# Walking Through a Minibinder Design Against an ead/Ea22-like Family Protein

The target is an ead/Ea22-like family protein from the Enterobacter cloacae complex.

Target sequence: MSNIDKQALRLTAEKAKDNFMPNFMVPTRDVLALLDELEAAEKKTVEMPTFDGYVPHVARELQAAFRIACDNAGINVTAAGKGEAS

Starting minibinder sequence: SIEKMALKFFGKGGDSPNAKKAKALFLKLVDKAEKGEPITLKEFQEFINVLLKFDKEMHKKHPESETPELVKETKAIMAYIADLIKNNNN

Predicted structure:
């Protein structure tokens, strides 16, 4: 029951849009499942390293390699410096 | 193997705190993967942060540290750990 059919839900929403319906009914369970998946995806995130020990073109090369490695693993990468101190 | 290369790579730092911590975290993540335990992205980020501190230390000790070898090894270690997470957490 945790596996929501995203393709079916997208199709239903697209049909509502095409019929000028700004709202349509979605089962509460499906909304909660989507929210759970969104929270899980947001937790699959790491911060892009700066590689500040390298000259700029090497740092960019390393950042590209890091992004590729994370993409292959299903890990989202956010911009460097996002983690502000409180 | 990438594991052997990584341990040799961290060994170049001798007894430095960054080298010891990078090696310990690397081995912890490998051990979790071998046991089938999930590796968190917090652990991944912690390892990457320590790896970068180690790289910076190595650059200072070896001004020629921007050699293709150092860059290649750093890339390989990052890719290896990301791949462990992919295979272990799926």

Every structure and every effect on binding described here was computed; none was measured in a laboratory.

## 1. Ala82Ser

The first design changed one residue in the binder's helix 4. Ala82 packed against the target's Ala69, a contact between two small side chains. The mutation Ala82Ser added a hydroxyl group with little extra bulk.

The thing to know about Ala82Ser is that it was predicted to leave the interaction with the target about as it was, so the parent stayed unchanged. Ser82 kept the contact with Ala69 and added a hydrogen bond to the target's Asn72. That bond probably contributed little overall, and a few packing contacts elsewhere were lost.

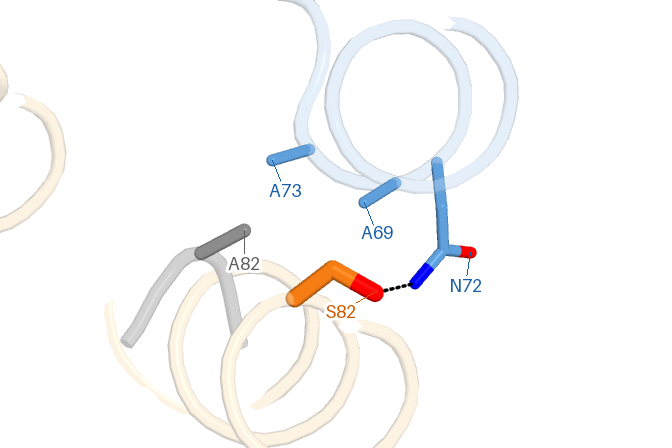
Close-up of Ala82Ser, with the old side chain in gray, the new one in orange and the target's Ala69, Asn72 and Ala73 in blue. Here and below, any dashes link polar atoms that lie close in one sampled model; some don't hold up in repeat predictions, and the text doesn't count them.

## 2. Ala82Glu

The second design returned to the same position. In the parent, Ala82 still lay against the target's Ala69, and Ala82Glu put a longer, negatively charged side chain there.

Ala82Glu appeared strongly detrimental to binding in the prediction, and the parent was kept. The model gave no reliable placement for this design, so its new contacts cannot be read. Glutamate is both larger than alanine and charged, and either property may be unwelcome beside Ala69.

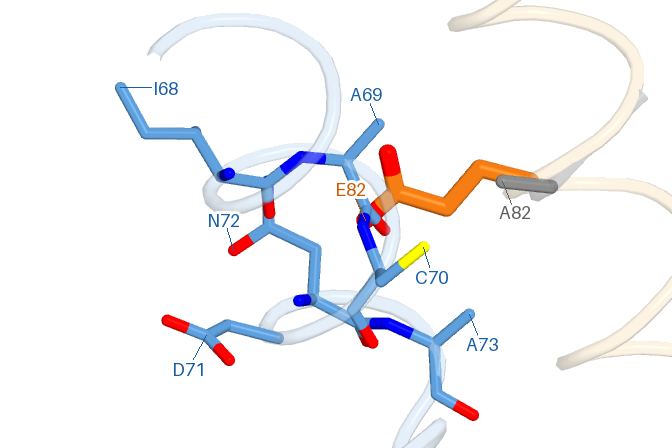
Close-up of Ala82Glu laid onto the earlier design's pose, with the target's Ile68, Ala69, Cys70, Asp71, Asn72 and Ala73.

## 3. Glu66Tyr

Glu66 sits near the start of the binder's helix 4, where it packed against the target's Tyr54. Glu66Tyr replaced its acidic side chain with a large aromatic one.

Following Glu66Tyr, the binder was predicted to bind the target about as tightly as the parent, which was carried on without the mutation. Tyr66 packed on the target's Val55 and Val58 instead of Tyr54. Elsewhere, some contacts appeared and others vanished, so the likeliest reading is an exchange of contacts with no clear net gain.

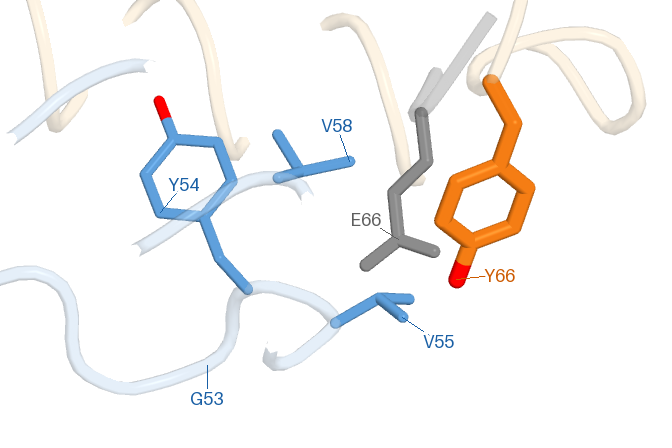
Close-up of Glu66Tyr, with the target's Gly53, Tyr54, Val55 and Val58.

## 4. Glu66Gln

The next design tried a subtler change at the same place. Glu66Gln removed the negative charge while keeping nearly the same size, again starting from a glutamate that packed on the target's Tyr54.

With Glu66Gln in the binder, its complex with the target was expected to form about as readily as before, and the parent did not change. Gln66 still packed on Tyr54, and its side chain gained hydrogen bonds to the target's backbone at Gly53 and Val55. The binder's Val71 lost its own contact with Tyr54. The charge at position 66 therefore seems to matter little.

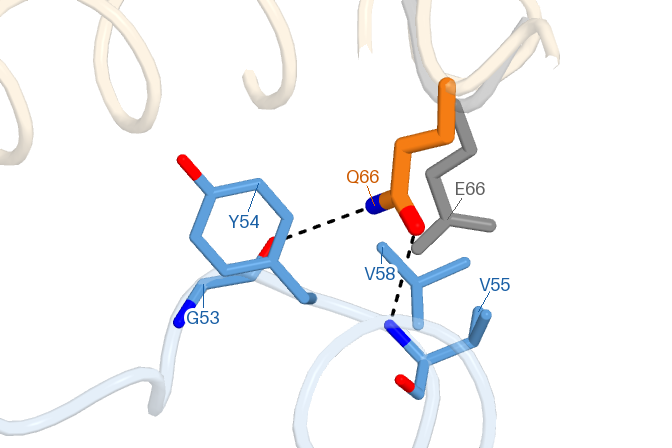
Close-up of Glu66Gln, with the target's Gly53, Tyr54, Val55 and Val58.

## 5. Asp55Asn

Asp55, in the binder's helix 3, both hydrogen-bonded to the target's Tyr54 and packed against it. Asp55Asn exchanged the acid for its neutral, similarly sized amide.

The thing to know about Asp55Asn is that it was predicted to leave the interaction with the target nearly untouched, so the parent kept its aspartate. Yet Asn55 made only slight contact with Tyr54, and the hydrogen bond was gone. This suggests that the bond added little to the predicted binding, though the contacts do not show what made up for it.

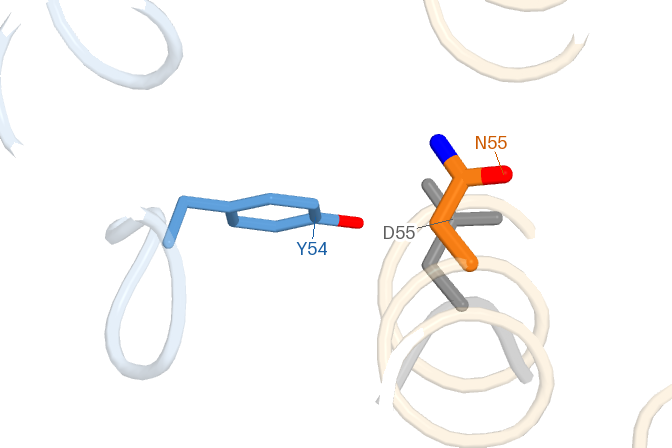
Close-up of Asp55Asn, with the target's Tyr54.

## 6. Phe44Ile

Phe44, in the middle of helix 3, had one of the broadest sets of contacts in the parent: the target's Val46, Phe66, Cys70 and Ile75. Phe44Ile kept the side chain greasy but made it smaller and removed the aromatic ring.

Phe44Ile appeared detrimental to binding in the prediction, and the parent kept its phenylalanine. No dependable placement emerged for the new design, so its contacts are unknown. Isoleucine was probably too small to replace the ring among these apolar neighbors.

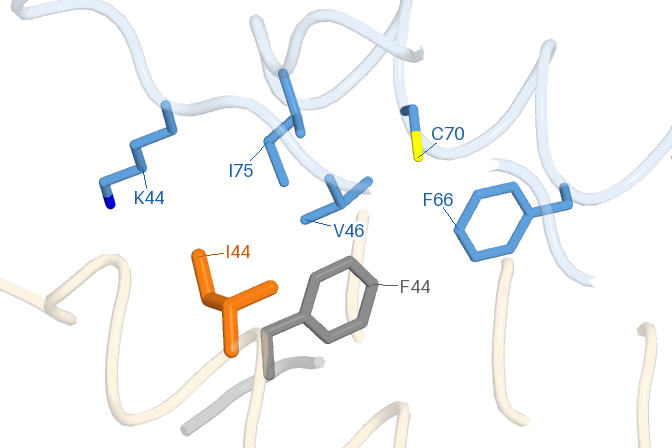
Close-up of Phe44Ile, with the target's Lys44, Val46, Phe66, Cys70 and Ile75.

## 7. Leu70Met

Leu70 lies in helix 4 and packed on a single target residue, Tyr54. Leu70Met swapped one apolar side chain for another that is longer and more flexible.

Following Leu70Met, the binder was predicted to bind the target about as tightly as the parent, which went forward with Leu70. Met70 made no lasting contact with the target. Since losing the touch on Tyr54 cost so little, that contact was probably a minor one.

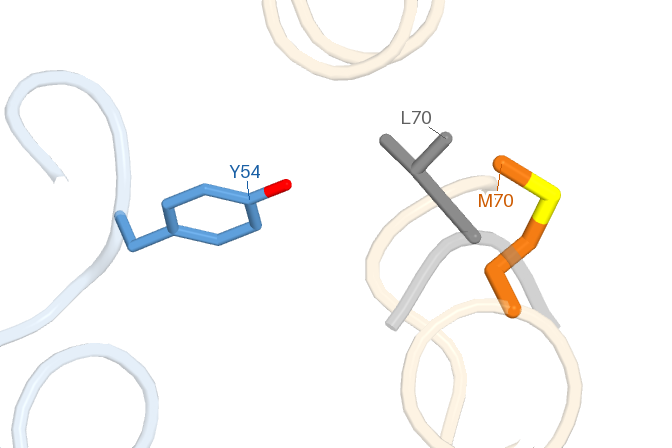
Close-up of Leu70Met, with the target's Tyr54.

## 8. Ile48Leu

Ile48, one helical turn beyond Phe44 on helix 3, packed on the target's Pro49 and Phe66. Ile48Leu kept the size and greasiness but changed the side chain's branching.

With Ile48Leu, the complex was expected to form about as readily, and the parent retained its isoleucine. Leu48 held on to Phe66 but no longer packed on Pro49. The two residues are similarly apolar, which probably explains the small effect.

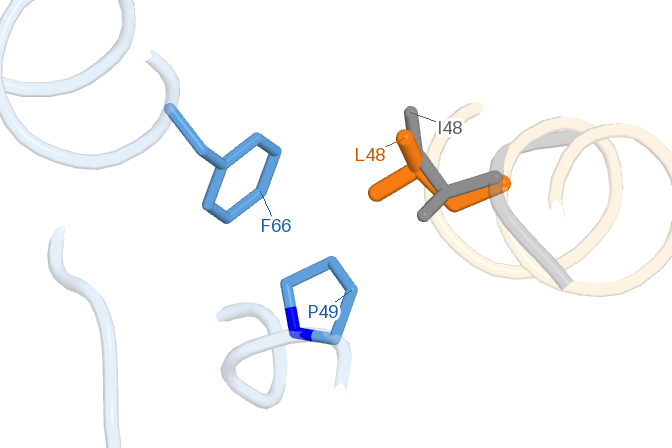
Close-up of Ile48Leu, with the target's Pro49 and Phe66.

## 9. Thr74Val

Thr74, in helix 4, had only glancing contact with the target's Tyr54 and Leu62. Thr74Val kept the side chain's size while trading its hydroxyl for a methyl group.

The thing to know about Thr74Val is that it was predicted to strengthen the interaction with the target, so it was carried forward into a new parent. Val74 packed on Leu62. Elsewhere, the binder's Leu52 and Lys56 gained packing on Tyr54, and the Lys56 side chain hydrogen-bonded to the target's backbone at Thr50. An apolar side chain plausibly suits Leu62 better than a hydroxyl does.

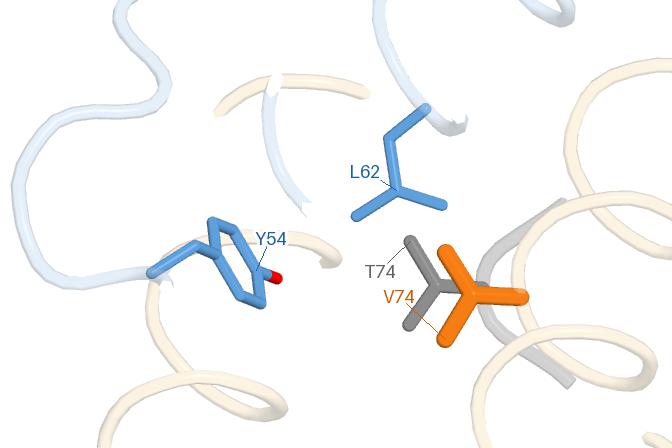
Close-up of Thr74Val, with the target's Tyr54 and Leu62.

## 10. Asn90Thr

Asn90 is the binder's last residue, in a loop after helix 4, and it had no steady contact with the target. Asn90Thr replaced its amide with a smaller side chain carrying a hydroxyl.

Asn90Thr appeared inconsequential for binding in the prediction, and the parent, with Val74, stayed in place. Thr90 made no steady contact either, which probably explains why so little changed.

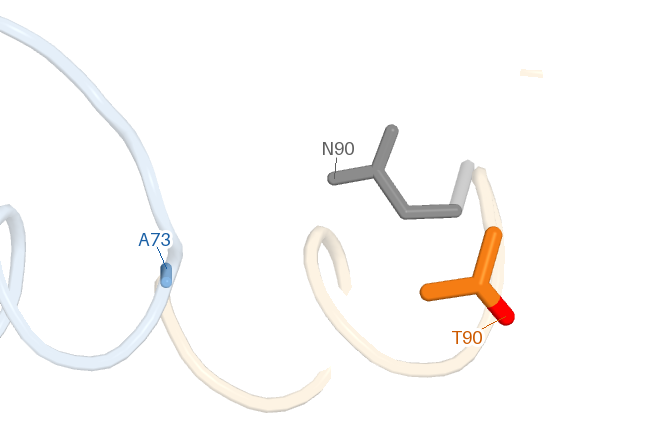
Close-up of Asn90Thr, with the target's Ala73.

## 11. Met78Gln

In the parent, Met78 of helix 4 packed on the target's Leu62, Ala65 and Phe66. Met78Gln substituted a side chain of similar length but with a polar amide.

Following Met78Gln, the binder was predicted to bind the target far less tightly, so the parent kept its methionine. The model could not place this design reliably, and no new contacts can be described. Because the sizes are similar, the polar group is the likelier problem among such apolar neighbors.

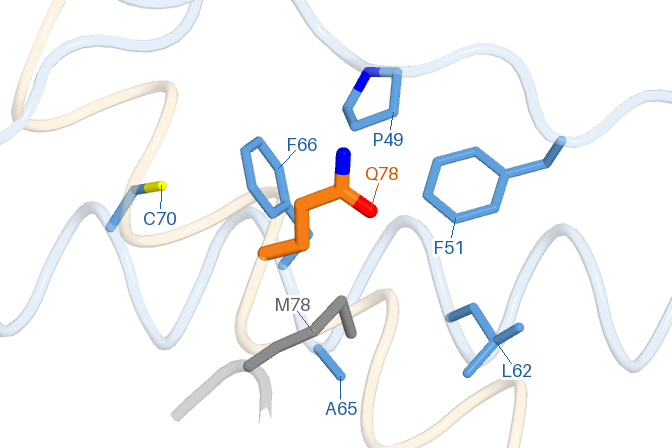
Close-up of Met78Gln laid onto the earlier design's pose, with the target's Pro49, Phe51, Leu62, Ala65, Phe66 and Cys70.

## 12. Gln45Met

Gln45, next to Phe44 on helix 3, packed on the target's Glu47, and its side chain hydrogen-bonded to that residue's backbone. Gln45Met gave up the polar amide for an apolar side chain of similar length.

With Gln45Met, the complex was expected to form more readily, and the mutation joined Thr74Val in the new parent. Met45 packed on the target's Val46, Pro49 and Phe66. Several contacts made by other binder residues disappeared, but the new apolar packing probably outweighed both those and the lost hydrogen bond.

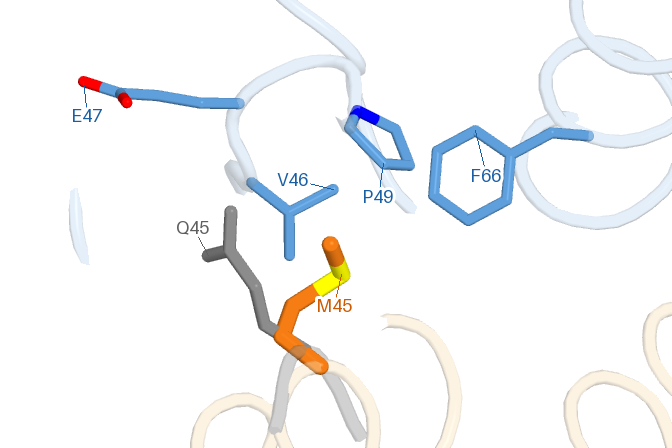
Close-up of Gln45Met, with the target's Val46, Glu47, Pro49 and Phe66.

## 13. Lys75Glu

Lys75, in helix 4, formed a salt bridge with the target's Glu61 and packed on Glu61, Leu62 and Ala65. Lys75Glu reversed its charge.

The thing to know about Lys75Glu is that it was predicted to leave the interaction with the target about the same, and the parent kept its lysine. Glu75 still packed on all three residues, although it now placed a like charge near Glu61. The retained packing may have offset the lost salt bridge.

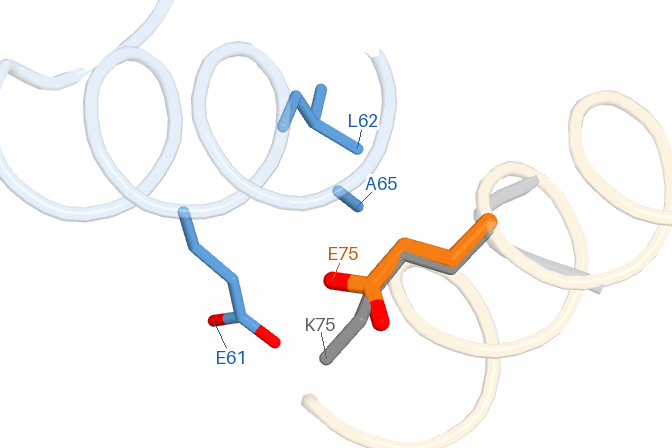
Close-up of Lys75Glu, with the target's Glu61, Leu62 and Ala65.

## 14. Glu66Gln

This mutation had been tried on the starting binder; here it was made in the parent carrying Val74 and Met45. In that parent, Glu66 packed on the target's Val55 and Val58 rather than Tyr54.

Glu66Gln appeared inconsequential for binding in the prediction, and the parent was unchanged. Gln66 made only slight contact with Val55, while the binder's His59 gained packing on Tyr54. As before, the charge at position 66 seems to carry little weight.

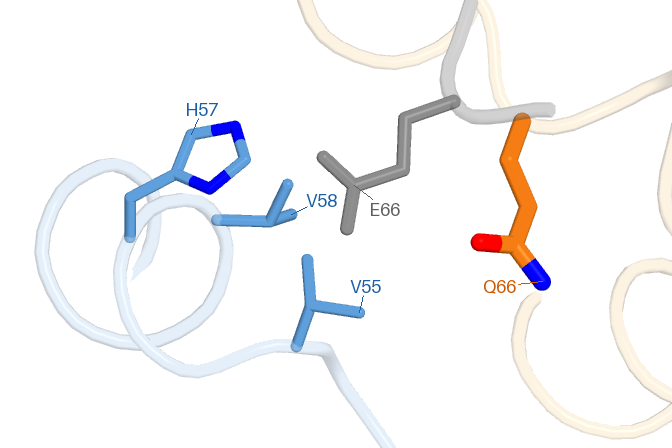
Close-up of Glu66Gln in the later parent, with the target's Val55, His57 and Val58.

## 15. Phe44Lys

By this stage Phe44 packed on the target's Phe66, Cys70 and Ile75. Phe44Lys replaced the aromatic ring with a long, positively charged side chain.

Following Phe44Lys, the binder was predicted to bind the target far less tightly, and the parent kept Phe44. The new side chain's contacts could not be read from a trustworthy placement. A charge is probably poorly suited to these apolar surroundings.

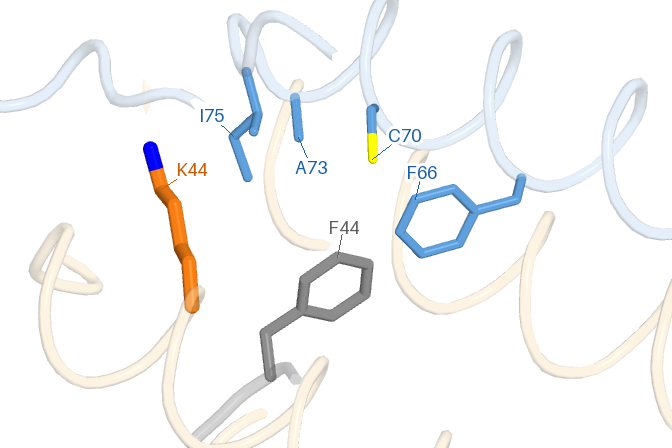
Close-up of Phe44Lys, with the target's Phe66, Cys70, Ala73 and Ile75.

## 16. Ala82Glu

Ala82Glu was also repeated in the newer parent, where Ala82 still packed on the target's Ala69.

With Ala82Glu, the complex was expected to form far less readily, so alanine stayed in the parent. Once more, the model offered no reliable placement. Val74 and Met45 evidently did not make the larger, charged side chain acceptable in the prediction.

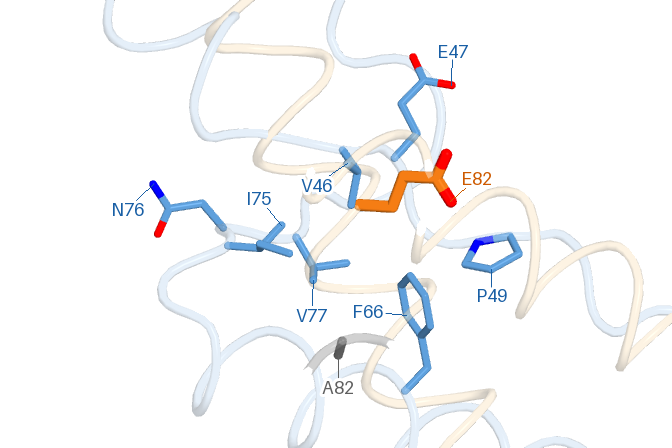
Close-up of Ala82Glu laid onto the earlier design's pose, with the target's Val46, Glu47, Pro49, Phe66, Ile75, Asn76 and Val77.

## 17. Ala82Phe

The next design kept position 82 apolar but made it much bulkier. Ala82Phe set an aromatic ring where alanine had packed on the target's Ala69.

The thing to know about Ala82Phe is that it was predicted to weaken the interaction with the target severely, and the parent kept Ala82. Its placement was again too uncertain to yield contacts. Since phenylalanine carries no charge, size alone may be enough to cause trouble here.

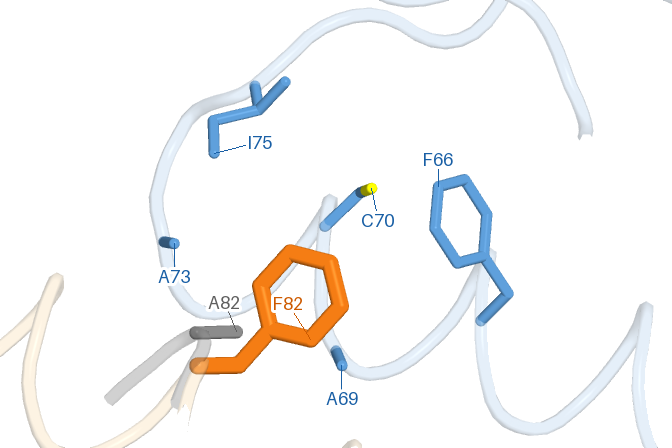
Close-up of Ala82Phe, with the target's Phe66, Ala69, Cys70, Ala73 and Ile75.

## 18. Thr67Tyr

Thr67, beside Glu66 on helix 4, had no steady contact with the target. Thr67Tyr introduced a much larger aromatic side chain.

Thr67Tyr appeared beneficial to binding in the prediction, and it was carried forward with Thr74Val and Gln45Met. Tyr67 packed on the target's Val55. The binder's His59 also gained packing on Tyr54 and Val58, and the Lys86 side chain hydrogen-bonded to the target's backbone at Asn72. The larger side chain probably helped by reaching an apolar residue that threonine did not.

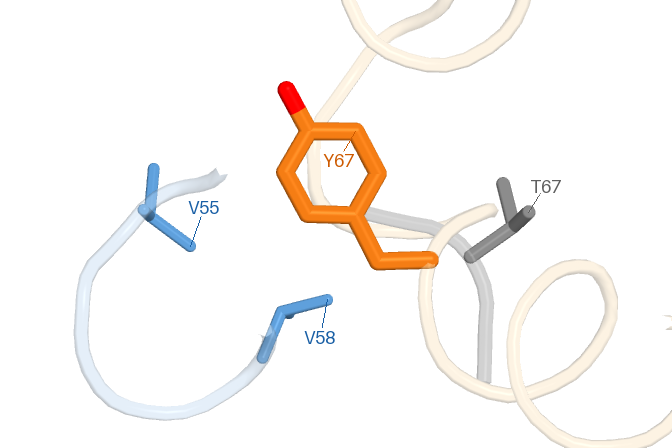
Close-up of Thr67Tyr, with the target's Val55 and Val58.

## 19. Leu41Phe

Leu41, one turn before Met45 on helix 3, packed on the target's Lys44, Val46 and Ile75. Leu41Phe offered a larger, aromatic side chain.

Following Leu41Phe, the binder was predicted to bind the target about as tightly as the parent, which remained as it was. Phe41 kept all three contacts and added packing on Lys43. That extra contact probably had little value.

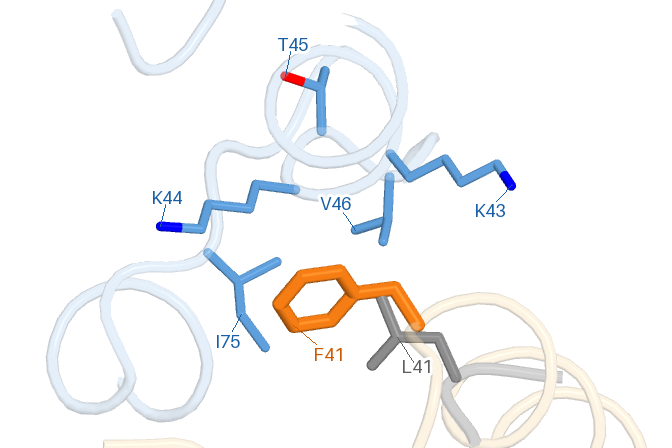
Close-up of Leu41Phe, with the target's Lys43, Lys44, Thr45, Val46 and Ile75.

## The best design

The overall best was the parent from the Thr67Tyr step, carrying Thr74Val, Gln45Met and Thr67Tyr. It was predicted to bind the target far more tightly than the starting binder.

Final minibinder sequence: SIEKMALKFFGKGGDSPNAKKAKALFLKLVDKAEKGEPITLKEFMEFINVLLKFDKEMHKKHPESEYPELVKEVKAIMAYIADLIKNNNN

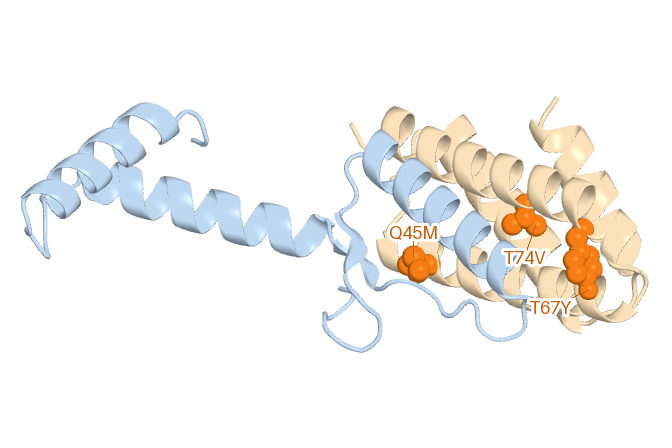
The whole final complex, with the target in pale blue, the binder in pale orange and the side chains that differ from the start as orange spheres.

## What this target wants from a binder

The predictions favor an apolar face built from the binder's helices 3 and 4. At its center, position 44 calls for phenylalanine against the target's Phe66, Cys70 and Ile75: isoleucine was predicted to be worse and lysine far worse. Position 78 favors methionine near Ala65 and Phe66, and polar glutamine is best avoided there.

Position 82 needs a small side chain against Ala69. Alanine and serine were predicted to do about equally well, while glutamate and phenylalanine both carried a large predicted penalty.

Around this core, the predictions reward added apolar or aromatic contact: methionine at 45 near Val46, Pro49 and Phe66, valine at 74 on Leu62, and tyrosine at 67 on Val55. Each gain came from a single mutation, but contacts elsewhere shifted too, so the new side chain may not account for all of it.

More contact is not always better. Phenylalanine at 41 added a contact without a clear predicted gain, and leucine at 48 lost one without a clear loss. Positions 55, 66, 70 and 75 also tolerated the changes tried, including loss of a hydrogen bond at 55 and of a salt bridge at 75. They look like places to adjust other properties of the binder, although only a few side chains were tested at each.

The final model also shows the side chains of Lys56 and Lys86 hydrogen-bonding to the target's backbone. Neither lysine was mutated, so their importance remains open.